Notes on a minibinder for a phage head closure protein

The target, a phage head closure protein from Lactobacillaceae, possibly one domain of it: MAQQLFKPSDLVHKVVFEKSKTDYNPVNGNPIIDYETLFTKWGAPKRRTITQQYQIAGTSLEDTIVIGVRHDERIIKGIGVFYDGVHYDIEDVSADDSNNYITYDLITVKEVKKNG

The starting binder, 65 residues long: QNSLEEQEQLLNQYFMRRMSKLQDEAEEKIASGMSEEEADAEYPQAARPLLAEYDRAMAAIRRSQ

Predicted starting complex, target first:
Amino acid sequence: MAQQLFKPSDLVHKVVFEKSKTDYNPVNGNPIIDYETLFTKWGAPKRRTITQQYQIAGTSLEDTIVIGVRHDERIIKGIGVFYDGVHYDIEDVSADDSNNYITYDLITVKEVKKNG
Amino acid sequence: QNSLEEQEQLLNQYFMRRMSKLQDEAEEKIASGMSEEEADAEYPQAARPLLAEYDRAMAAIRRSQ
């Protein structure tokens, strides 16, 4: 029998999907990043196991988290996420293939750092 | 007679469907012109009593084993 990924009490986290635009300061050439909200979902973080966390240590995925939201075809790699006060880029999107009536997307997101 | 684990899973499925319906309703209102500020307040307010009901039902199942 398939295990449930989330329980009802988990689905209280606001997840904002956004588009970023990079402009440049005309005086010094530094990038200026603006964010525009595309849509909002309510979801939950998916915790990695200790073993999974060790497996990604030192890789490009080390600073990523996984967030689950209800399936939406607009959720694709290349858009941003604002979650818990932090801006992220979507690195991967996978659908939850459970046997219930509700399909969730699991999005792996990486924190947008100020200087690379 | 369902095991405790099976009863908990069924309860989770039932309330997950009800939570999903609340999200559908909120998204429909935004699509119809409700401001994001208003929608941000509406979903958690609607969810709160539903989650309280879930917590009570879960506690009752665990006490009845």

The site took in the target's N-terminal stretch, including Gln4, Pro8, Ser9 and Leu11, strands carrying Lys14, Lys41, Trp42 and Arg70, and a loop carrying Tyr101. The binder met it with two helices, the first supplying Met16, Gln23, Asp24 and Glu27, and the second Asp40, Tyr43, Leu51 and Tyr54. No binding was measured; all structures and outcomes here came from computational prediction. Each step edited the incumbent, the best design so far, and was compared with it.

The effect of the first edit, Leu51 to His, on predicted binding was negative, and the starting design remained the incumbent. Leu51, on the second helix, had rested against target Pro8 and Ser9. With histidine, the complex could not be modelled confidently, so there were no new contacts to read. A polar ring may have been a poor partner for the nonpolar ring of proline.

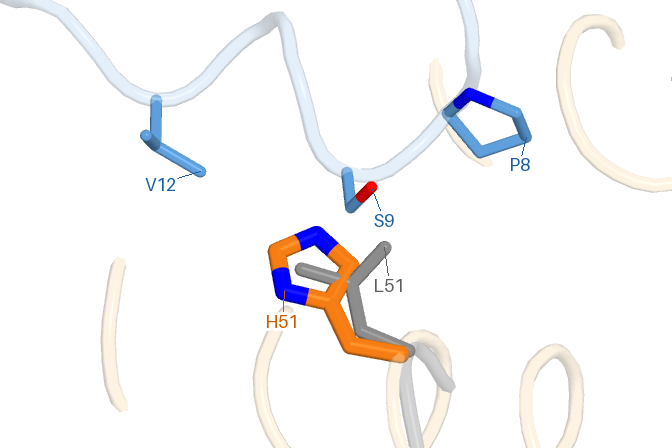
Leu51 to His near target Pro8, Ser9 and Val12, with the old side chain in gray, the new one in orange and target residues in blue. Each close-up shows one of several predicted models, with close polar atoms joined by dashes; only those that persist from model to model count as bonds in the text.

The next step, Gln23 to Glu, brought a predicted gain in complex formation and became the incumbent. Glutamate kept the glutamine's hydrogen bond to the backbone of target Trp42 and its packing against Trp42 and Arg70, while the hydrogen bond to Arg70 became a salt bridge. Adding a complementary charge with almost no change of shape probably explained the gain, even though binder Glu27 now lay near the like charge of target Asp72.

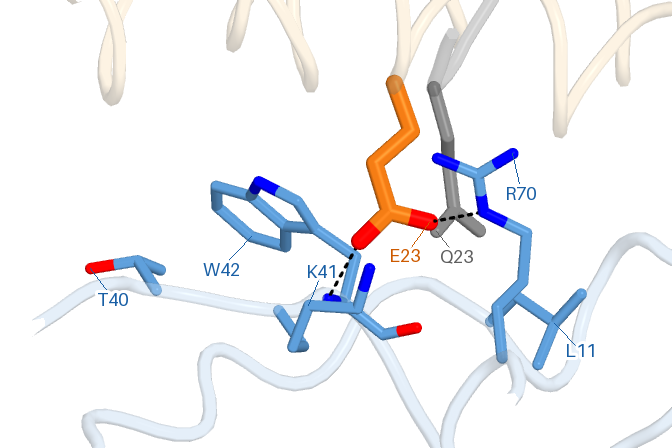
Gln23 to Glu beside target Lys41, Trp42 and Arg70.

Pro44 to Lys, Leu51 to Ile and Tyr54 to Trp, all on the second helix, were together predicted to stand above the incumbent, and all were kept. Lys44 still touched target Trp42, and Ile51 still covered target Pro8 and Ser9. The larger ring of Trp54 reached target Lys7 as well as Pro8. Broader packing could have helped, as could removing a proline from a helix, but no edit could be credited alone.

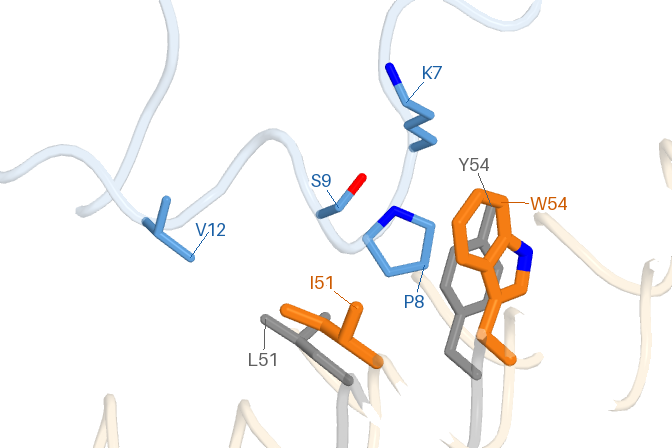
Leu51 to Ile and Tyr54 to Trp near target Lys7, Pro8 and Ser9.

Given Asn12 to Val, Gln13 to Phe and Met16 to Phe on the first helix, predicted binding dropped, and the edits were discarded. Asn12 had hydrogen-bonded to target Gln4 and the backbone of Phe6, which a valine side chain cannot do. Phe13 stayed against target Tyr101. Phe16 gave up target Phe6 and Lys7 and picked up Ile102. The lost hydrogen bonds or a stiff ring in place of flexible methionine may have been responsible.

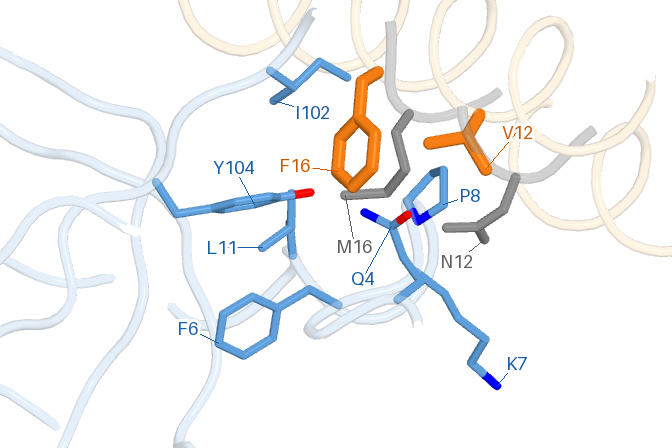
Met16 to Phe and Asn12 to Val near target Gln4, Phe6, Pro8, Leu11 and Tyr104.

Gln9 to Thr, Glu23 to Tyr and Ile51 to Leu appeared in the prediction to impair binding, so the incumbent stayed. The shorter Thr9 lost touch with target Gln4, while Leu51 had the same partners as isoleucine. Tyr23 preserved the packing and the hydrogen bond to the backbone of target Trp42, but had no charge to offer Arg70. That missing salt bridge was a plausible cause, given the earlier result at this position.

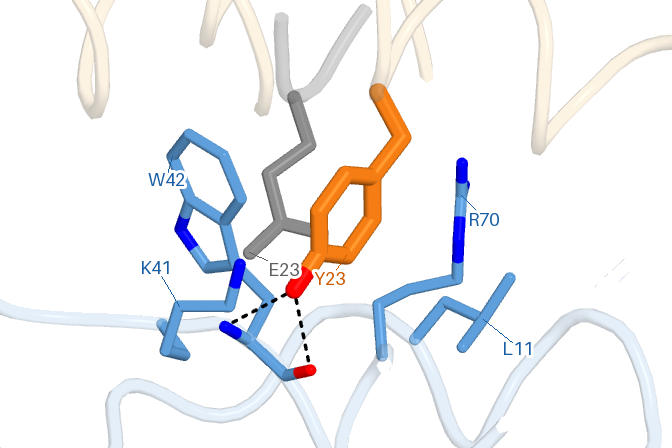
Glu23 to Tyr beside target Lys41, Trp42 and Arg70.

With Asp24 to His, the design underperformed the incumbent in predicted binding and was set aside. Asp24, on the first helix, had formed a second salt bridge to target Arg70. Histidine, mostly uncharged at neutral pH, made no lasting contact, and neighboring Glu23 stopped packing against the arginine. Arg70 seemed to favor having both acids nearby.

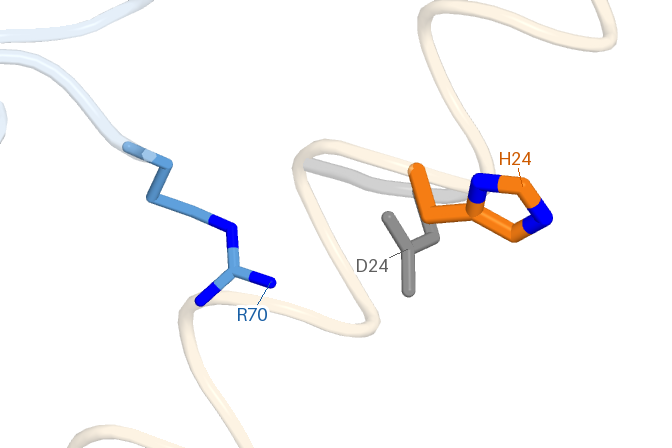
Asp24 to His near target Arg70.

The combined effect of Gln9 to Asn, Arg17 to Pro and Ser20 to Ala on predicted binding was positive, giving a new incumbent. Along the first helix, Asn9 packed against target Gln3 instead of Gln4, and Pro17 touched target Ile102 in addition to Tyr101. Ala20 stayed against target Arg70 and gained a hydrogen bond to it through its own backbone. Proline usually strains a helix, and binder Asn12 lost its hydrogen bonds to target Gln4 and Phe6. Small side chains may have compensated by letting the helix sit closer, though the three edits were not separated.

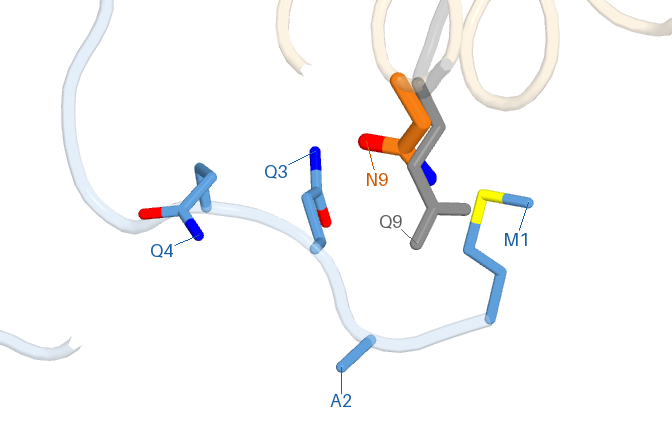
Gln9 to Asn near target Met1, Ala2, Gln3 and Gln4.

Asp24 to Glu meant a predicted loss for complex formation and was not kept. The salt bridge with target Arg70 survived, but the backbone hydrogen bond from binder Ala20 to that arginine disappeared, as did the contact of binder Met16 with target Tyr104. The extra methylene probably disturbed the local fit. Taken with the histidine result, this suggested that position 24 needed both the charge and the short reach of aspartate.

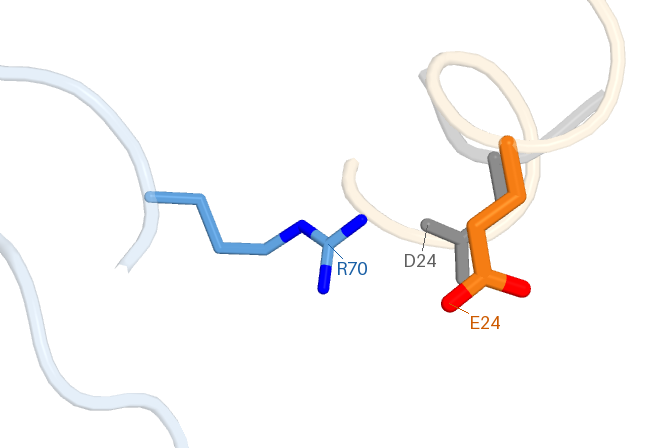
Asp24 to Glu near target Arg70.

The prediction placed Glu27 to Arg, Asp40 to Phe and Lys44 to Val far below the incumbent, which was retained. Glu27, on the first helix, had formed salt bridges with target Lys41 and Arg74; arginine instead put positive charge near Lys41 and Arg70. Phe40 spread across target Val12, His13, Lys14 and Trp42 but gave up the aspartate's hydrogen bond to Trp42, and Val44 settled against Val12. The added nonpolar contact apparently could not offset the lost polar pairings and the repulsion.

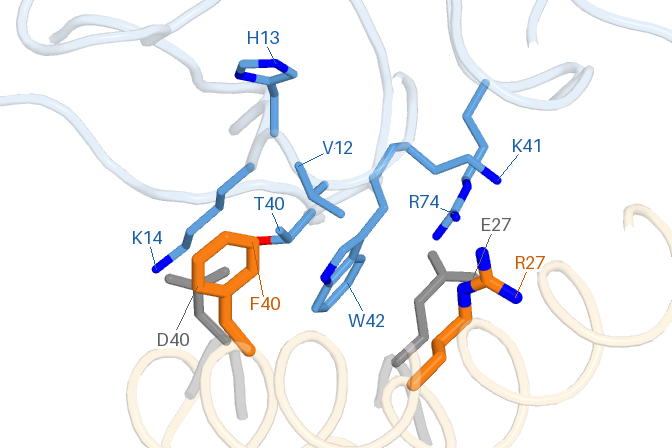
Glu27 to Arg and Asp40 to Phe near target Val12, Lys14, Lys41, Trp42 and Arg74.

With Ala39 to Gly, predicted binding fell, and alanine stayed. This second-helix residue had only grazed target Trp42, and glycine made no steady contact. Elsewhere, binder Glu27 lost its salt bridge with target Lys41, while binder Glu36 and Asp40 gained bridges to target Lys14. The contacts gave no clear explanation; glycine may simply have loosened the helix.

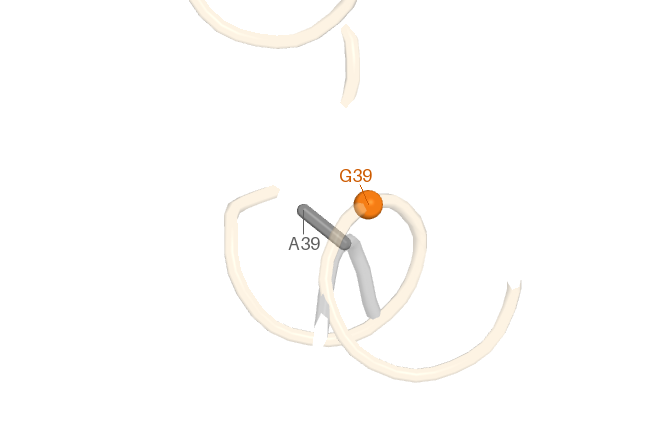
Ala39 to Gly, with no target residue close enough to be drawn.

Met19 to Leu, Glu23 to Tyr and Ile30 to Val, all on the first helix, appeared to impair predicted binding severely and were dropped. Met19 had lain against target Pro8, Glu23 had linked target Trp42 and Arg70, and Ile30 had brushed target Thr40 and Trp42. The edited complex had no reliable predicted arrangement. Losing the acid at 23 was again a suspect, but the earlier tyrosine design had fared less badly, so the other edits or the changed background probably mattered too.

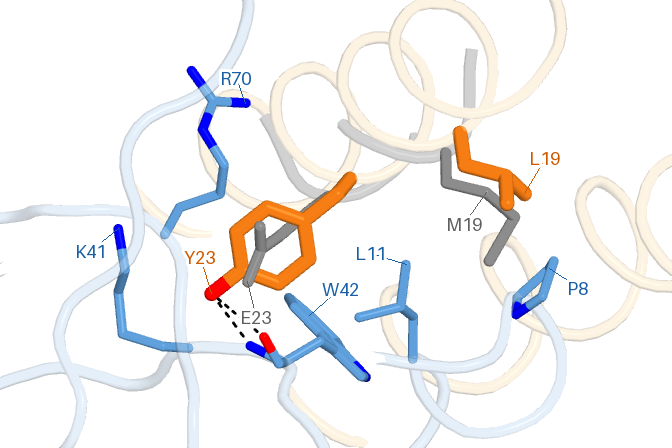
Glu23 to Tyr and Met19 to Leu near target Pro8, Leu11, Trp42 and Arg70.

The set Glu5 to Asp, Asp24 to Glu and Ile51 to Leu was predicted to underperform the incumbent and went no further. Glu5, near the start of the first helix, had packed against target Gln3, whereas the shorter aspartate only skimmed target Met1. Leu51 kept the same neighbors. Glu24 held the salt bridge to target Arg70, but binder Ala20 again lost its backbone hydrogen bond, echoing the step in which Glu24 had cost something alone.

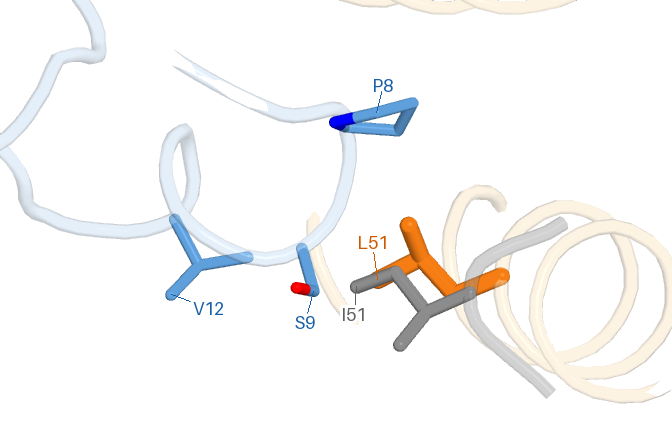
Ile51 to Leu near target Pro8, Ser9 and Val12.

The effect of Glu23 to Gln, Ala26 to Asn and Ile51 to Leu on predicted binding was strongly negative, leaving the incumbent in place. Gln23 still packed against target Trp42 but lost both the hydrogen bond to its backbone and the salt bridge with Arg70. Asn26, about a turn along the helix, added a hydrogen bond to Trp42, and Leu51 still met target Pro8 and Ser9. Undoing the helpful glutamate probably contributed, though the size of the loss could not be assigned to it alone.

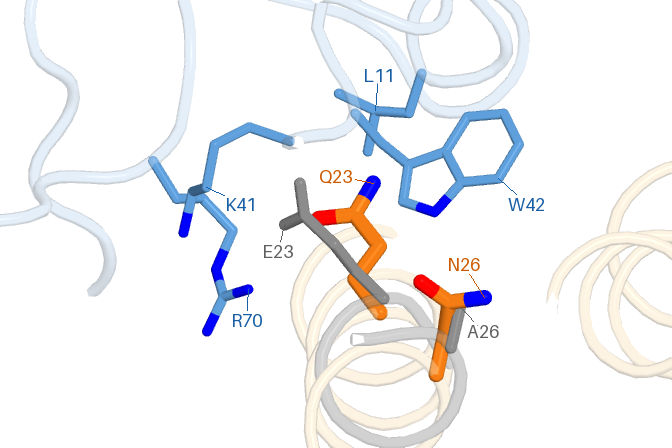
Glu23 to Gln and Ala26 to Asn beside target Lys41, Trp42 and Arg70.

Glu27 to Arg, made by itself, brought a large predicted loss in complex formation and was rejected. As before, salt bridges with target Lys41 and Arg74 gave way to like charges near Lys41 and Arg70. Binder Glu23 also lost its hydrogen bond to the backbone of target Trp42. The charge reversal was thus enough for a large drop without the edits at 40 and 44. Although target Asp72 lay nearby, this patch behaved as a positive one.

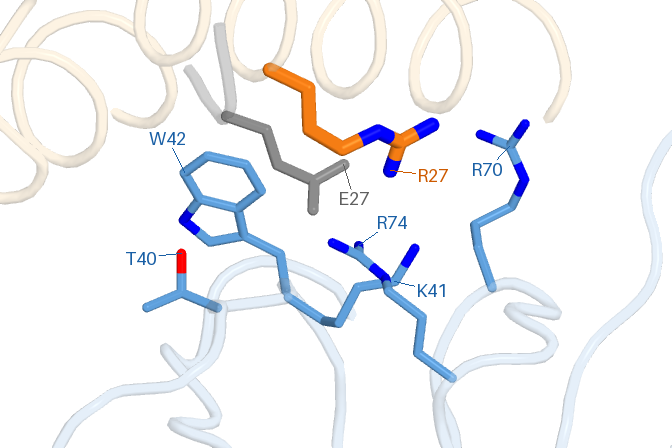
Glu27 to Arg near target Lys41, Arg70 and Arg74.

Gln13 to Ile, Asp24 to Glu and Ile51 to Gln were predicted to fall below the incumbent and were not carried forward. Ile13 remained against target Tyr101, while Glu24 no longer formed a salt bridge with target Arg70. Gln51 gained a hydrogen bond to the backbone of target Ser9 but left Pro8. That trade fitted a preference for nonpolar packing at 51, although Glu24 might have accounted for the loss alone.

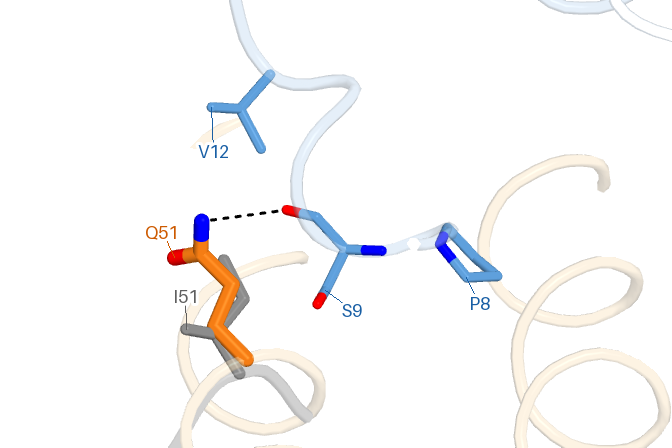
Ile51 to Gln near target Pro8, Ser9 and Val12.

Given Gln13 to Met, predicted binding rose, and this design became the incumbent. Methionine kept the packing against target Tyr101 and added a hydrogen bond to it through the binder's backbone, while binder Glu5 gained a hydrogen bond to target Gln3. A flexible, nonpolar side chain may have lain more comfortably along the aromatic ring. Phenylalanine and isoleucine had appeared here only alongside other edits, so their own effects remained unknown.

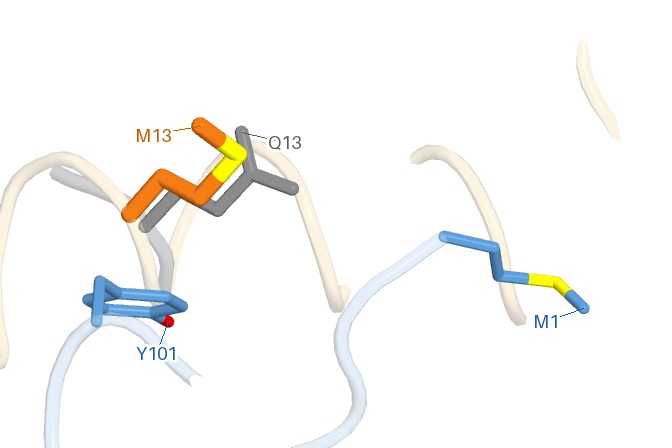
Gln13 to Met near target Met1 and Tyr101.

That design was the best overall, with a confidently modelled interface and predicted binding far better than at the start. It carried Asn9, Met13, Pro17, Ala20, Glu23, Lys44, Ile51 and Trp54.

Its sequence: QNSLEEQENLLNMYFMPRMAKLEDEAEEKIASGMSEEEADAEYKQAARPLIAEWDRAMAAIRRSQ

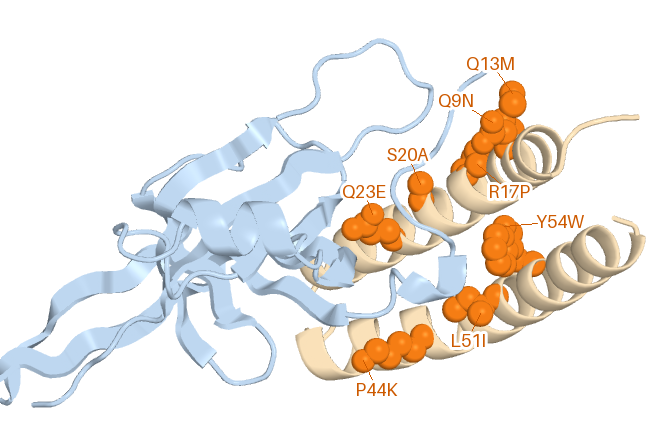
The whole final complex, with the target in pale blue, the binder in pale orange and the side chains that differ from the start as orange spheres.

The predictions favored, above all, acidic binder residues facing the target's basic patch: glutamate at 23, reaching both Arg70 and the backbone of Trp42, the shorter aspartate at 24 against Arg70, and glutamate at 27 against Lys41. Elsewhere they favored largely nonpolar packing, with methionine at 13 on target Tyr101, and Met16, Met19, Ile51 and Trp54 around target Pro8. Binder Asp40 and Tyr43 held target Trp42 throughout the final interface's second helix contact, and small residues at 17 and 20 suited the first helix, but none of these, nor Ile51 or Trp54, was tested alone. The predictions argued against a positive charge at 27, removing the charge at 23 or 24, lengthening the acid at 24, histidine at 51 and glycine at 39.